This site on a DUF2288 domain-containing protein from Pseudomonadota poses a problem of mixed chemistry. Isoleucine, methionine and tryptophan side chains lie close to lysines, aspartates and exposed backbone groups. A binder has to cover the nonpolar surface while supplying partners for any polar groups it shields from water. All structures and binding outcomes described here are predicted by computation, and none has been measured.

The target sequence is MTDQQKVPLAQKLNLETAQISWKELEPYFAGGKLICVSSDLDMLIVAEQIVADNAPVMKGWMAEEKVGQVSDEQAMRWSADNTLLWAVVIKPWILVQERSTY

The starting design, a helical minibinder of 87 residues, is MSEKEKKLSSIIELILEFAESLGFPEKEEQREYLKKIFGIDAEKPSEESLKKVLKSLKKLFEKADDSSQLILFIEMIKQEIEKYLKN

Here is the predicted structure of the unmutated complex.
């Protein structure tokens, strides 16, 4: 791997972060394609670890329940308000995260 | 089609995408891989076959340590099956 490939992975991968409504995301939730990322984590860092195939880090985040499936309870809450979520596409997945005013 | 039938179909599609991501682009190859690794017959899915897949996924998750994409597929499929069986 060249030194140029160690430039920030998110920038190199041209990751696309968008605000997407739950209505538009619901089909992907139904297909099991949505990954919920805790507000404690930076979505771009999570995306970088997925692309880097860093299994130990991913297992750790899943064990801490910081990365995982969107629950039916969460989906119902977001559906009620048609919530606008941050989203990053890492095919075939879509990472989603609640927007923080922090 | 009932919501439960739609859910079962989406789980099967996710399992097939898992096989495709491993380099089996043909449906027949995907089905053969799933039978070999998970003991699942994608053409005759049942609650009992999904329970067998759950057991296989738990073992595979414990052994997987070199691919975050495999771990994501395993975890997402596991959770979808658990939800299906709960309802």
């Amino acid at each position: 791997m060249t030194d140029q490939q160690k430039v920030p992975l998110a920038q190199k991968l041209n990751l696309e972060t968008a605000q997407i409504s739950w209505k538009e995301l619901e089909p992907y939730f139904a297909g099991g394609k949505l990954i919920c990322v805790s507000s404690d984590l930076d979505m771009l860092i999570v995306a970088e670890q997925i692309v880097a195939d860093n299994a130990p880090v991913m297992k750790g985040w899943m064990a801490e329940e910081k990365v995982g499936q969107v629950s039916d309870e969460q989906a119902m809450r977001w559906s009620a308000d048609n919530t606008l979520l941050w989203a990053v596409v890492i095919k075939p997945w879509i990472l989603v995260q609640e927007r923080s005013t922090y | 089609m009932s919501e439960k039938e739609k859910k079962l179909s989406s789980i099967i599609e996710l399992i097939l995408e898992f096989a495709e991501s491993l380099g089996f682009p043909e449906k027949e190859e995907q089905r053969e891989y799933l039978k070999k690794i998970f003991g699942i017959d994608a053409e005759k899915p049942s609650e009992e076959s999904l329970k067998k897949v759950l057991k296989s996924l738990k073992k595979l998750f414990e052994k997987a340590d070199d691919s975050s994409q495999l771990i994501l597929f395993i975890e997402m499929i596991k959770q979808e099956i658990e939800k299906y069986l709960k309802n």

Binder helix 4 makes most of the starting contacts, with others from helix 1, helix 3 and the loop leading into helix 4. Each step substitutes binder residues in the running best, initially the starting design, and is compared with it.

The first step changes phenylalanine 61 to valine and glutamate 62 to leucine in helix 3, and glutamate 80 to arginine in helix 4. Phe61 lies against target Lys59 and Met62, and its backbone hydrogen-bonds to Lys59. Glu62 only grazes that lysine, while Glu80 hydrogen-bonds to target Gln69. The variant comes out about level in the prediction and is not kept. Val61 and Leu62 have no lasting target contact, but Arg80 reaches the backbone of target Ala30 and Gly31 and rests on Gly32. Elsewhere, binder Leu14 and Ser68 gain packing while Ile71 and Leu72 lose some, so gains and losses may cancel.

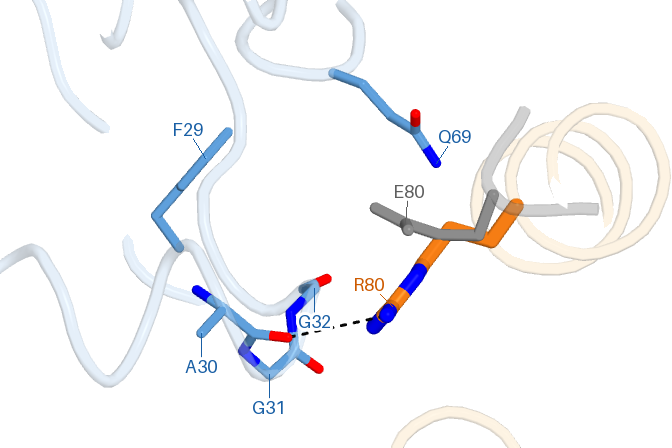
Glutamate 80 to arginine near target Ala30, Gly31, Gly32 and Gln69, with the old side chain gray, the new one orange and target residues blue. These views use one predicted model apiece and draw its polar contacts as dashes; the discussion ignores those that don't recur across predictions.

The second step changes leucine 72 to methionine in helix 4. The leucine sits among target Ile35, Ile50, Met58, Met62 and Trp93. This design comes out behind in the prediction and is dropped. It has no reliable placement on the target, so there are no new contacts to read. Methionine is also nonpolar but is unbranched and more flexible, which suggests that this pocket selects for shape as well as hydrophobicity.

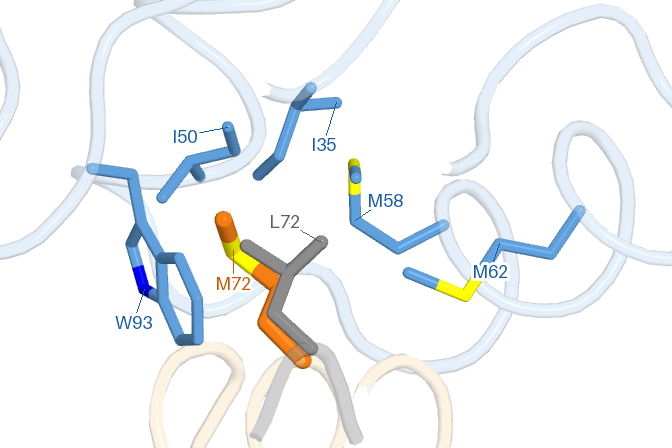
Leucine 72 to methionine among target Ile35, Ile50, Met58, Met62 and Trp93.

The third step combines glutamate 17 to arginine, phenylalanine 61 to leucine and leucine 72 to valine. Glu17, in helix 1, forms a salt bridge with target Lys33. Phe61 covers target Lys59 and Met62, and Leu72 fills the nonpolar pocket. The prediction puts the combination far behind, with no convincing bound arrangement. Arginine would bring a positive charge toward a lysine, and valine would probably underfill the pocket, but the loss cannot be assigned to any one substitution.

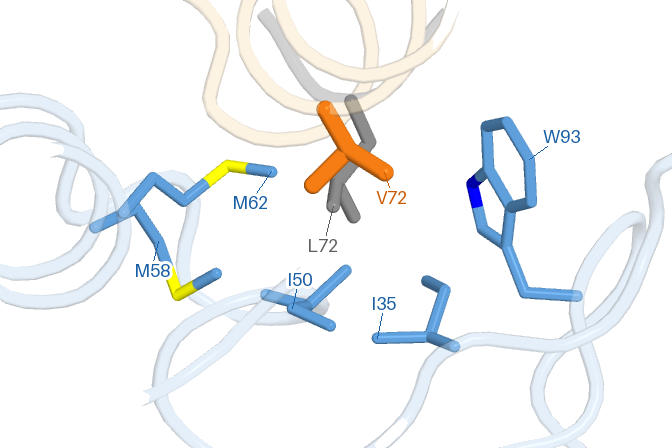
Leucine 72 to valine beside target Ile35, Ile50, Met58, Met62 and Trp93.

In the fourth step, glutamate 17 to tyrosine is made alone, at the residue paired with target Lys33. The variant comes out behind in the prediction and is set aside. Tyr17 lies against the lysine without forming a salt bridge, and binder Ile71 loses contact with target Ala55. Packing by a neutral ring appears to be a poor exchange for the opposite charge.

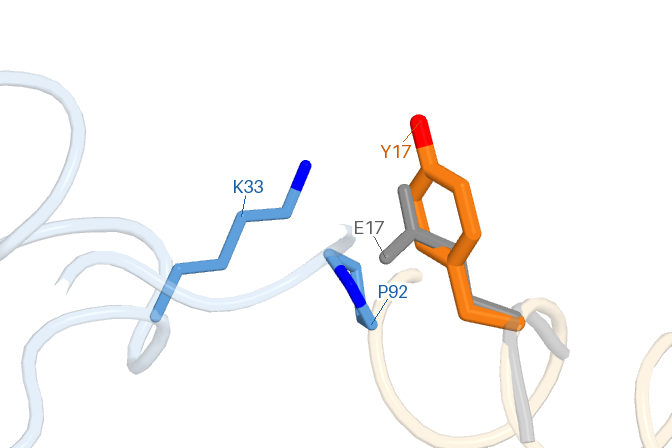
Glutamate 17 to tyrosine near target Lys33 and Pro92.

The fifth step changes lysine 7 to glutamate in helix 1, with alanine 64 to methionine and serine 67 to isoleucine in the loop before helix 4. Lys7 has no persistent target contact in this model. The backbone of Ala64 hydrogen-bonds to target Lys59, and Ser67 brushes target Asp53 and Ala55. Together these come out far behind in the prediction, and the binder cannot be placed with confidence. The modest original contacts do not explain so large a loss, although bulkier side chains might distort the loop.

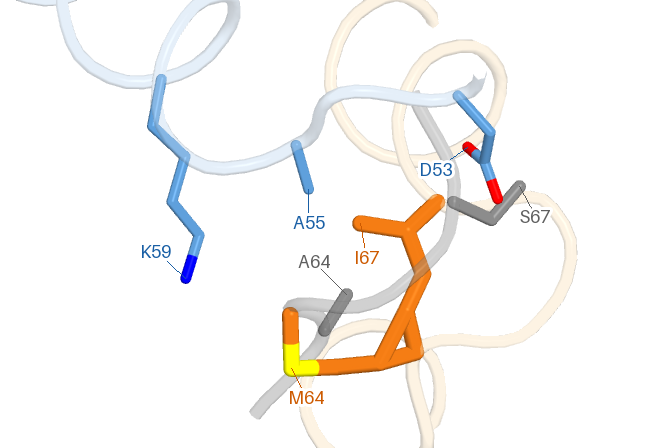
Serine 67 to isoleucine and alanine 64 to methionine near target Asp53, Ala55 and Lys59.

The sixth step makes aspartate 66 to histidine in the same loop, with serine 68 to glutamate and leucine 72 to phenylalanine in helix 4. Asp66 lies at the fringe of target Asp53 and Ala55, and Leu72 occupies the pocket. Ser68 hydrogen-bonds to the backbone of target Ile50 and, through both side chain and backbone, to Asp53. Far behind in the prediction, this variant also lacks a dependable pose. Glutamate would put a negative charge beside the target aspartate, and phenylalanine may crowd the pocket, though neither effect is isolated.

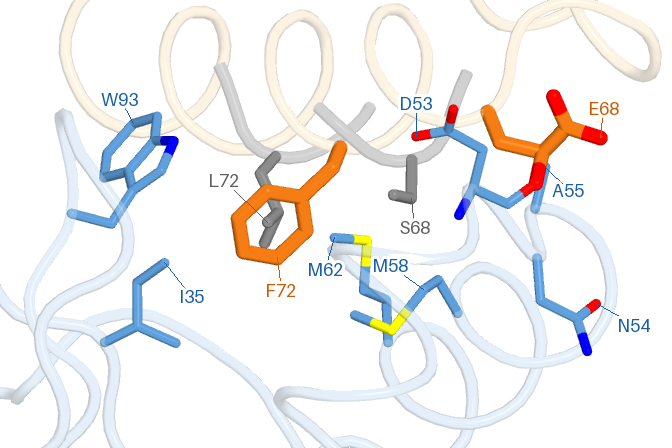
Leucine 72 to phenylalanine and serine 68 to glutamate near target Ile35, Asp53, Met58, Met62 and Trp93.

The seventh step changes methionine 76 to tyrosine, one helical turn beyond binder Leu72. The methionine touches target Ile35, Gln69 and Trp93. The two designs come out roughly even in the prediction, so methionine stays. Tyr76 keeps target Gln69 and reaches Gly32 in place of Ile35 and Trp93. Nearby contacts shift too, including the loss of binder Glu80's hydrogen bond. The position seems to accept another large side chain, which covers a different patch for no net gain.

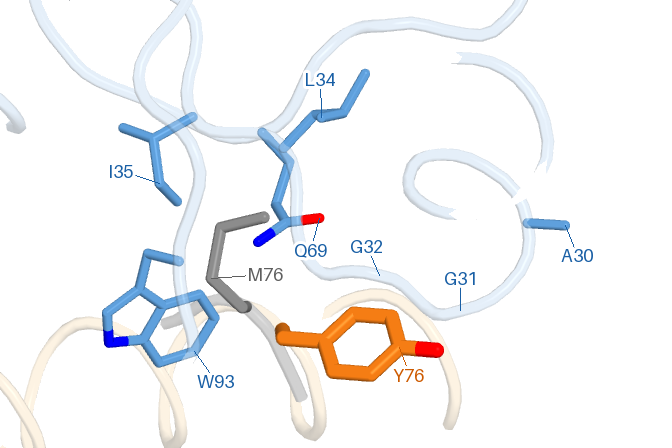
Methionine 76 to tyrosine near target Gly32, Ile35, Gln69 and Trp93.

The eighth step is phenylalanine 73 to serine, at a helix 4 residue that lies on target Pro92 and Trp93. The prediction shows little difference, and the starting design remains the running best. Ser73 still touches the tryptophan but no longer the proline. That so much side chain can be removed suggests the ring contributes little in this design.

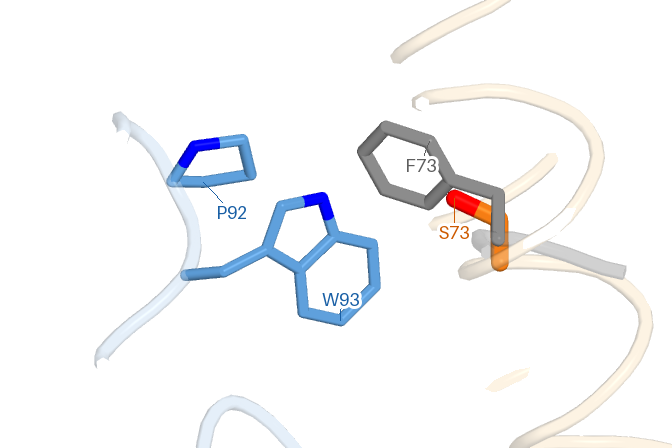
Phenylalanine 73 to serine beside target Pro92 and Trp93.

The ninth step changes serine 68 to threonine, where the start of helix 4 hydrogen-bonds to target Asp53 and the Ile50 backbone. This substitution comes out ahead in the prediction and becomes the running best. Thr68 preserves the hydrogen bonds and the packing on Asp53, and now also packs against target Ile50, Asn54 and Met58. Binder Ile71 gains contact with that methionine as well. Threonine keeps the hydroxyl and adds a methyl group, which probably fills spare room without disturbing the polar contacts.

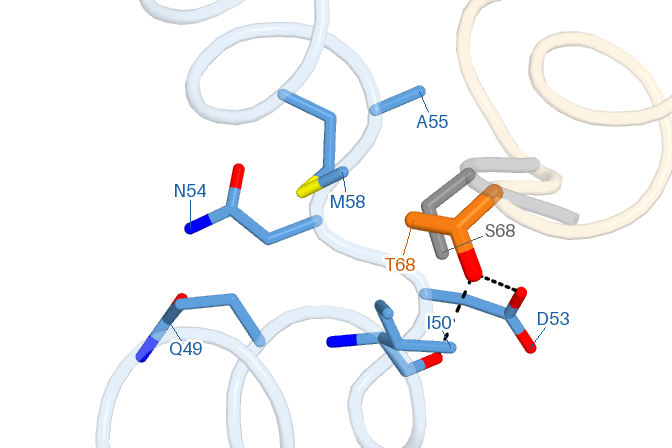
Serine 68 to threonine among target Ile50, Asp53, Asn54 and Met58.

The tenth step changes serine 10 to threonine in helix 1. The serine hydrogen-bonds to the backbone of target Ala30 in the starting model but only skims that residue in the running best. The threonine version comes out ahead in the prediction and is carried forward. Thr10 makes the hydrogen bond to Ala30 and rests against target Gly31. Its branched side chain may hold the hydroxyl in position while covering backbone that the glycine leaves exposed.

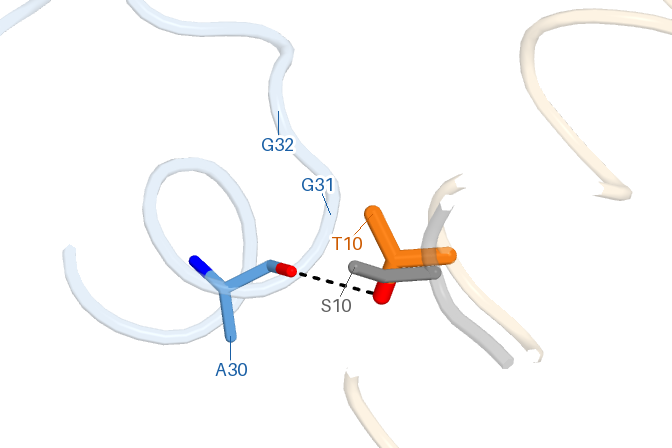
Serine 10 to threonine near target Ala30, Gly31 and Gly32.

The eleventh step makes isoleucine 71 to leucine, phenylalanine 73 to tryptophan and lysine 83 to arginine, all in helix 4. Ile71 contacts target Ala55, Met58, Lys59 and Met62, Phe73 lies on target Pro92 and Trp93, and Lys83 forms a salt bridge with target Asp72. The prediction places this set ahead, and all three substitutions enter the running best. Leu71 keeps its predecessor's partners except Met58, and Trp73 covers the same pair as before. Arg83 retains the salt bridge, packs on target Phe29 and Asp72, and hydrogen-bonds to the Val70 backbone. Binder Met76 regains target Ile35, and binder Gln79 bonds to the backbone of target Gln69. Arginine's broad, hydrogen-bond-donating guanidinium group is a plausible contributor, but the credit belongs to the set.

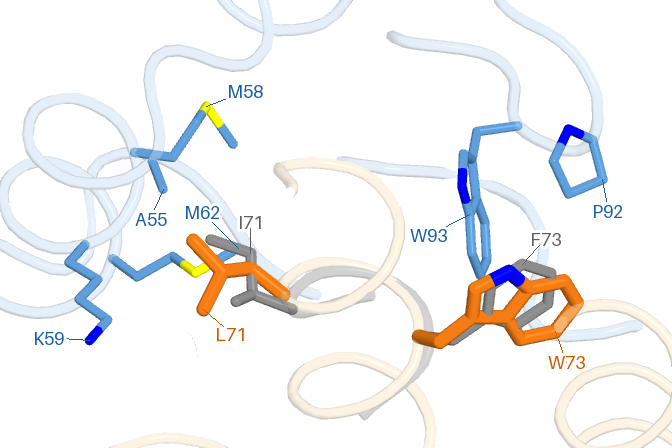
Isoleucine 71 to leucine and phenylalanine 73 to tryptophan near target Ala55, Lys59, Met62, Pro92 and Trp93.

The twelfth step combines glutamate 17 to tyrosine, aspartate 66 to alanine and leucine 71 to lysine. Glu17 pairs with target Lys33, Asp66 sits at the edge of target Asp53 and Ala55, and Leu71 lies on target Ala55, Lys59 and Met62. The result falls far behind in the prediction and yields no trustworthy complex. Tyr17 is already unfavorable alone in the fourth step, and Lys71 would add a positive charge on a largely nonpolar patch beside a target lysine. The share of each substitution is unknown.

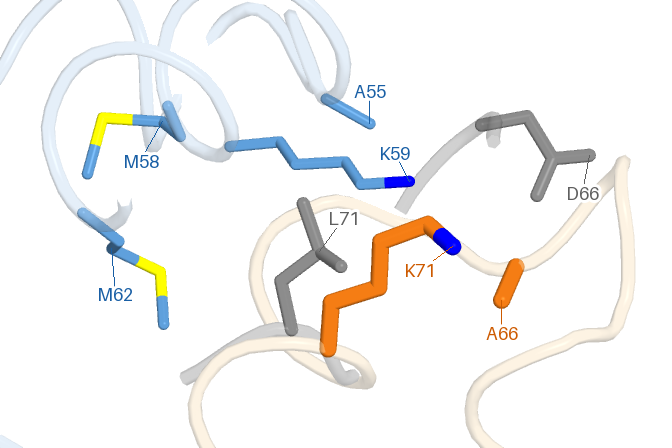
Leucine 71 to lysine and aspartate 66 to alanine near target Ala55, Met58, Lys59 and Met62.

The thirteenth step changes methionine 76 to alanine, at the residue spanning target Ile35, Gln69 and Trp93. Alanine comes out behind in the prediction and is not retained. It reaches only the tryptophan. Binder Trp73 and Gln79 pick up contacts, but helix 1 loses those from Lys7 to target Asp72, Thr10 to target Ala30 and Leu14 to target Lys33. Since tyrosine is tolerated here, the position probably needs bulk, without which the binder settles differently.

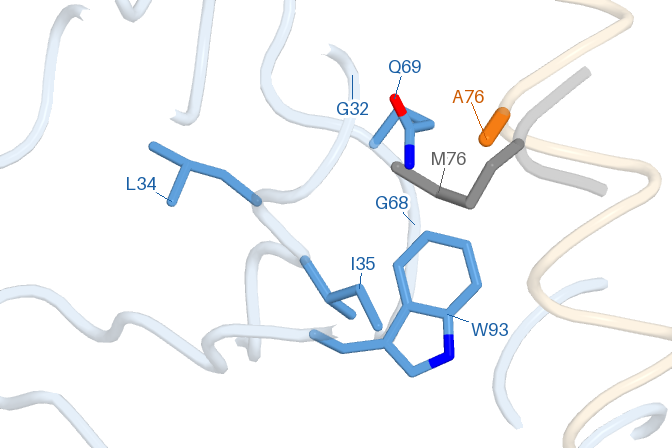
Methionine 76 to alanine near target Ile35, Gln69 and Trp93.

The fourteenth step makes glutamate 17 to alanine, glutamine 69 to tryptophan and tryptophan 73 to methionine. Glu17 provides the salt bridge to target Lys33. Binder Gln69, in helix 4, hydrogen-bonds to target Trp93 and the Lys91 backbone, while Trp73 covers target Pro92 and Trp93. In the prediction the variant comes out far behind, its position on the target uncertain. Given the earlier tolerance of serine at position 73, the lost charge and the bulky replacement for glutamine are the likelier causes, though this step cannot separate them.

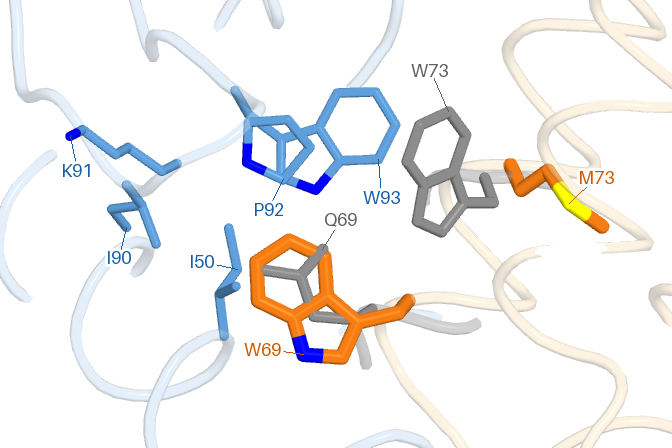
Glutamine 69 to tryptophan and tryptophan 73 to methionine near target Ile50, Lys91, Pro92 and Trp93.

The fifteenth step is alanine 64 to valine, at the loop residue whose backbone hydrogen-bonds to target Lys59. It comes out about level in the prediction, and alanine stays. Val64 makes the same bond, as expected for a contact that does not use the side chain.

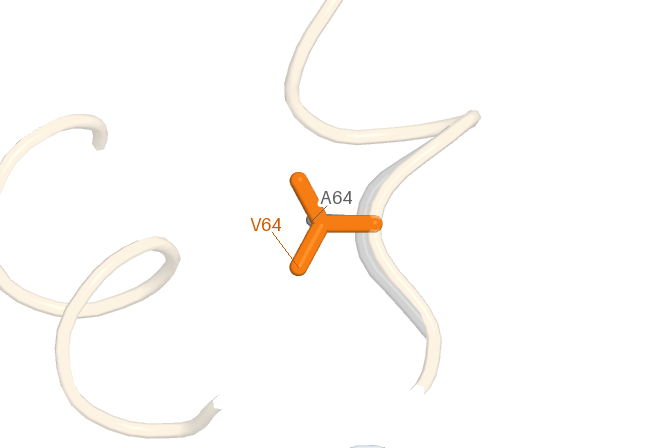
Alanine 64 to valine, with no target residue close enough to be drawn.

The sixteenth step changes glutamate 75 to glutamine in helix 4, where the side chain lies against target Met62. Neither version comes out clearly ahead in the prediction, so glutamate remains. Gln75 packs on the same methionine, suggesting that this contact does not depend on charge.

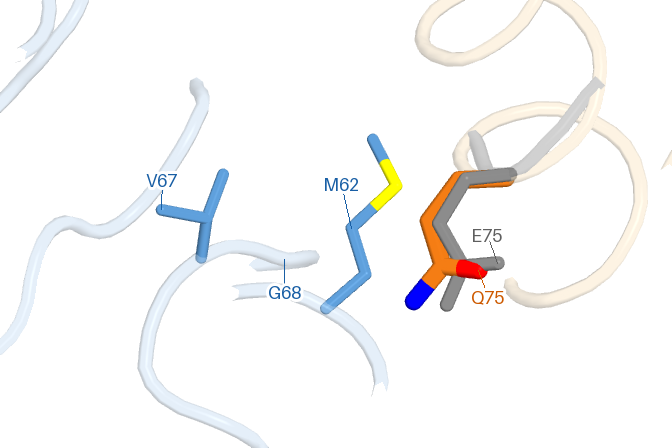
Glutamate 75 to glutamine near target Met62, Val67 and Gly68.

In the seventeenth step, aspartate 66 to asparagine alters the loop residue that grazes target Asp53 and Ala55. The prediction is essentially unchanged, and the substitution is not adopted. Asn66 is just as peripheral, probably too loosely engaged for its charge to matter.

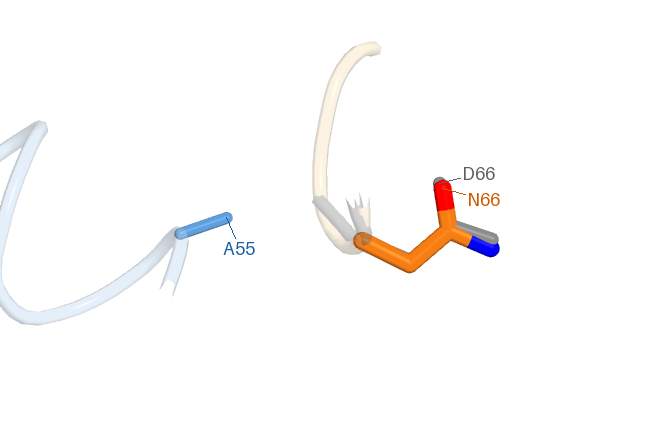
Aspartate 66 to asparagine near target Ala55.

The eighteenth step changes glutamate 62 to aspartate in helix 3. In the running best, the backbone of this residue hydrogen-bonds to target Lys59. The variant comes out roughly even in the prediction and is not kept. Asp62 preserves both the bond and the charge, so the shorter side chain seems to cost little.

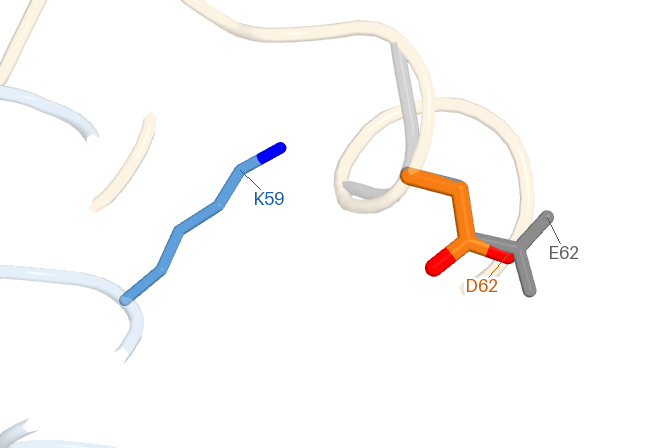
Glutamate 62 to aspartate beside target Lys59.

The nineteenth step is lysine 7 to glutamine, at a helix 1 residue that now forms a salt bridge with target Asp72. The prediction has the two about level, and lysine stays. Gln7 holds no stable target contact. Binder Arg83 loses target Phe29 and Val70 but keeps its own salt bridge to Asp72, while binder Leu14 gains target Gly32. The arginine's pairing may make that of the lysine dispensable.

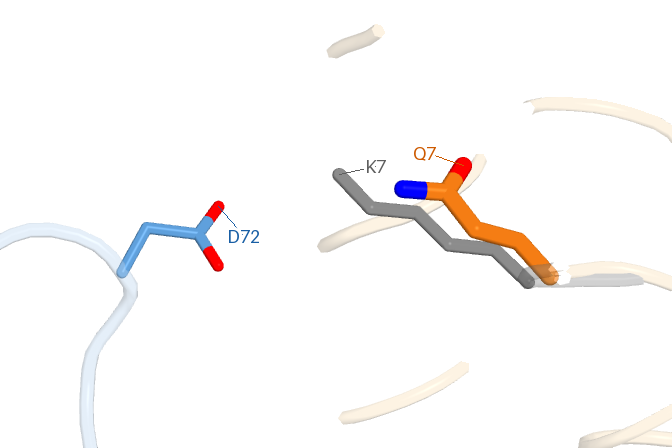
Lysine 7 to glutamine near target Asp72.

The overall best is the design from the eleventh step. It carries serine 10 to threonine, serine 68 to threonine, isoleucine 71 to leucine, phenylalanine 73 to tryptophan and lysine 83 to arginine. It comes out far ahead of the starting design in the prediction, with a confidently modelled interface.

Its sequence is MSEKEKKLSTIIELILEFAESLGFPEKEEQREYLKKIFGIDAEKPSEESLKKVLKSLKKLFEKADDSTQLLLWIEMIKQEIERYLKN

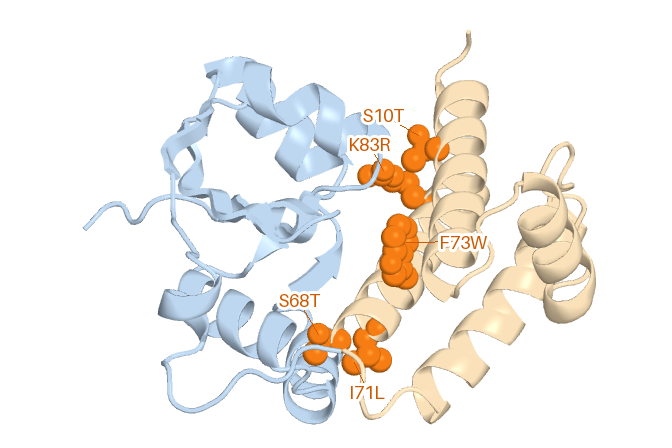
The final complex, with the target pale blue, the binder pale orange and side chains that differ from the start as orange spheres.

For this target, the predictions favor a helix that presents a well-fitted nonpolar center with polar contacts around it. Binder position 72 does best as leucine, in the pocket of target Ile35, Ile50, Met58, Met62 and Trp93, where even methionine falls behind. Position 76 needs a large side chain such as methionine or tyrosine. Position 71 holds leucine or isoleucine in the better designs, while position 73 appears more permissive. Threonine is preferred to serine at binder positions 68 and 10, where it both hydrogen-bonds to target backbone and packs beside it.

At the rim, the predictions favor glutamate at binder position 17, opposite target Lys33. The best design also sets Arg83 against target Asp72, and its Gln69 against target Trp93 and the Lys91 backbone, although neither is tested alone. Conservative substitutions at binder positions 7, 62, 64, 66 and 75 change little. The clearest things to avoid are reshaping the leucine in the pocket, trimming position 76 and giving up the salt bridge to target Lys33. Placing like charges beside target Lys33, Asp53 or Lys59 also looks unfavorable, though that evidence comes only from combined substitutions.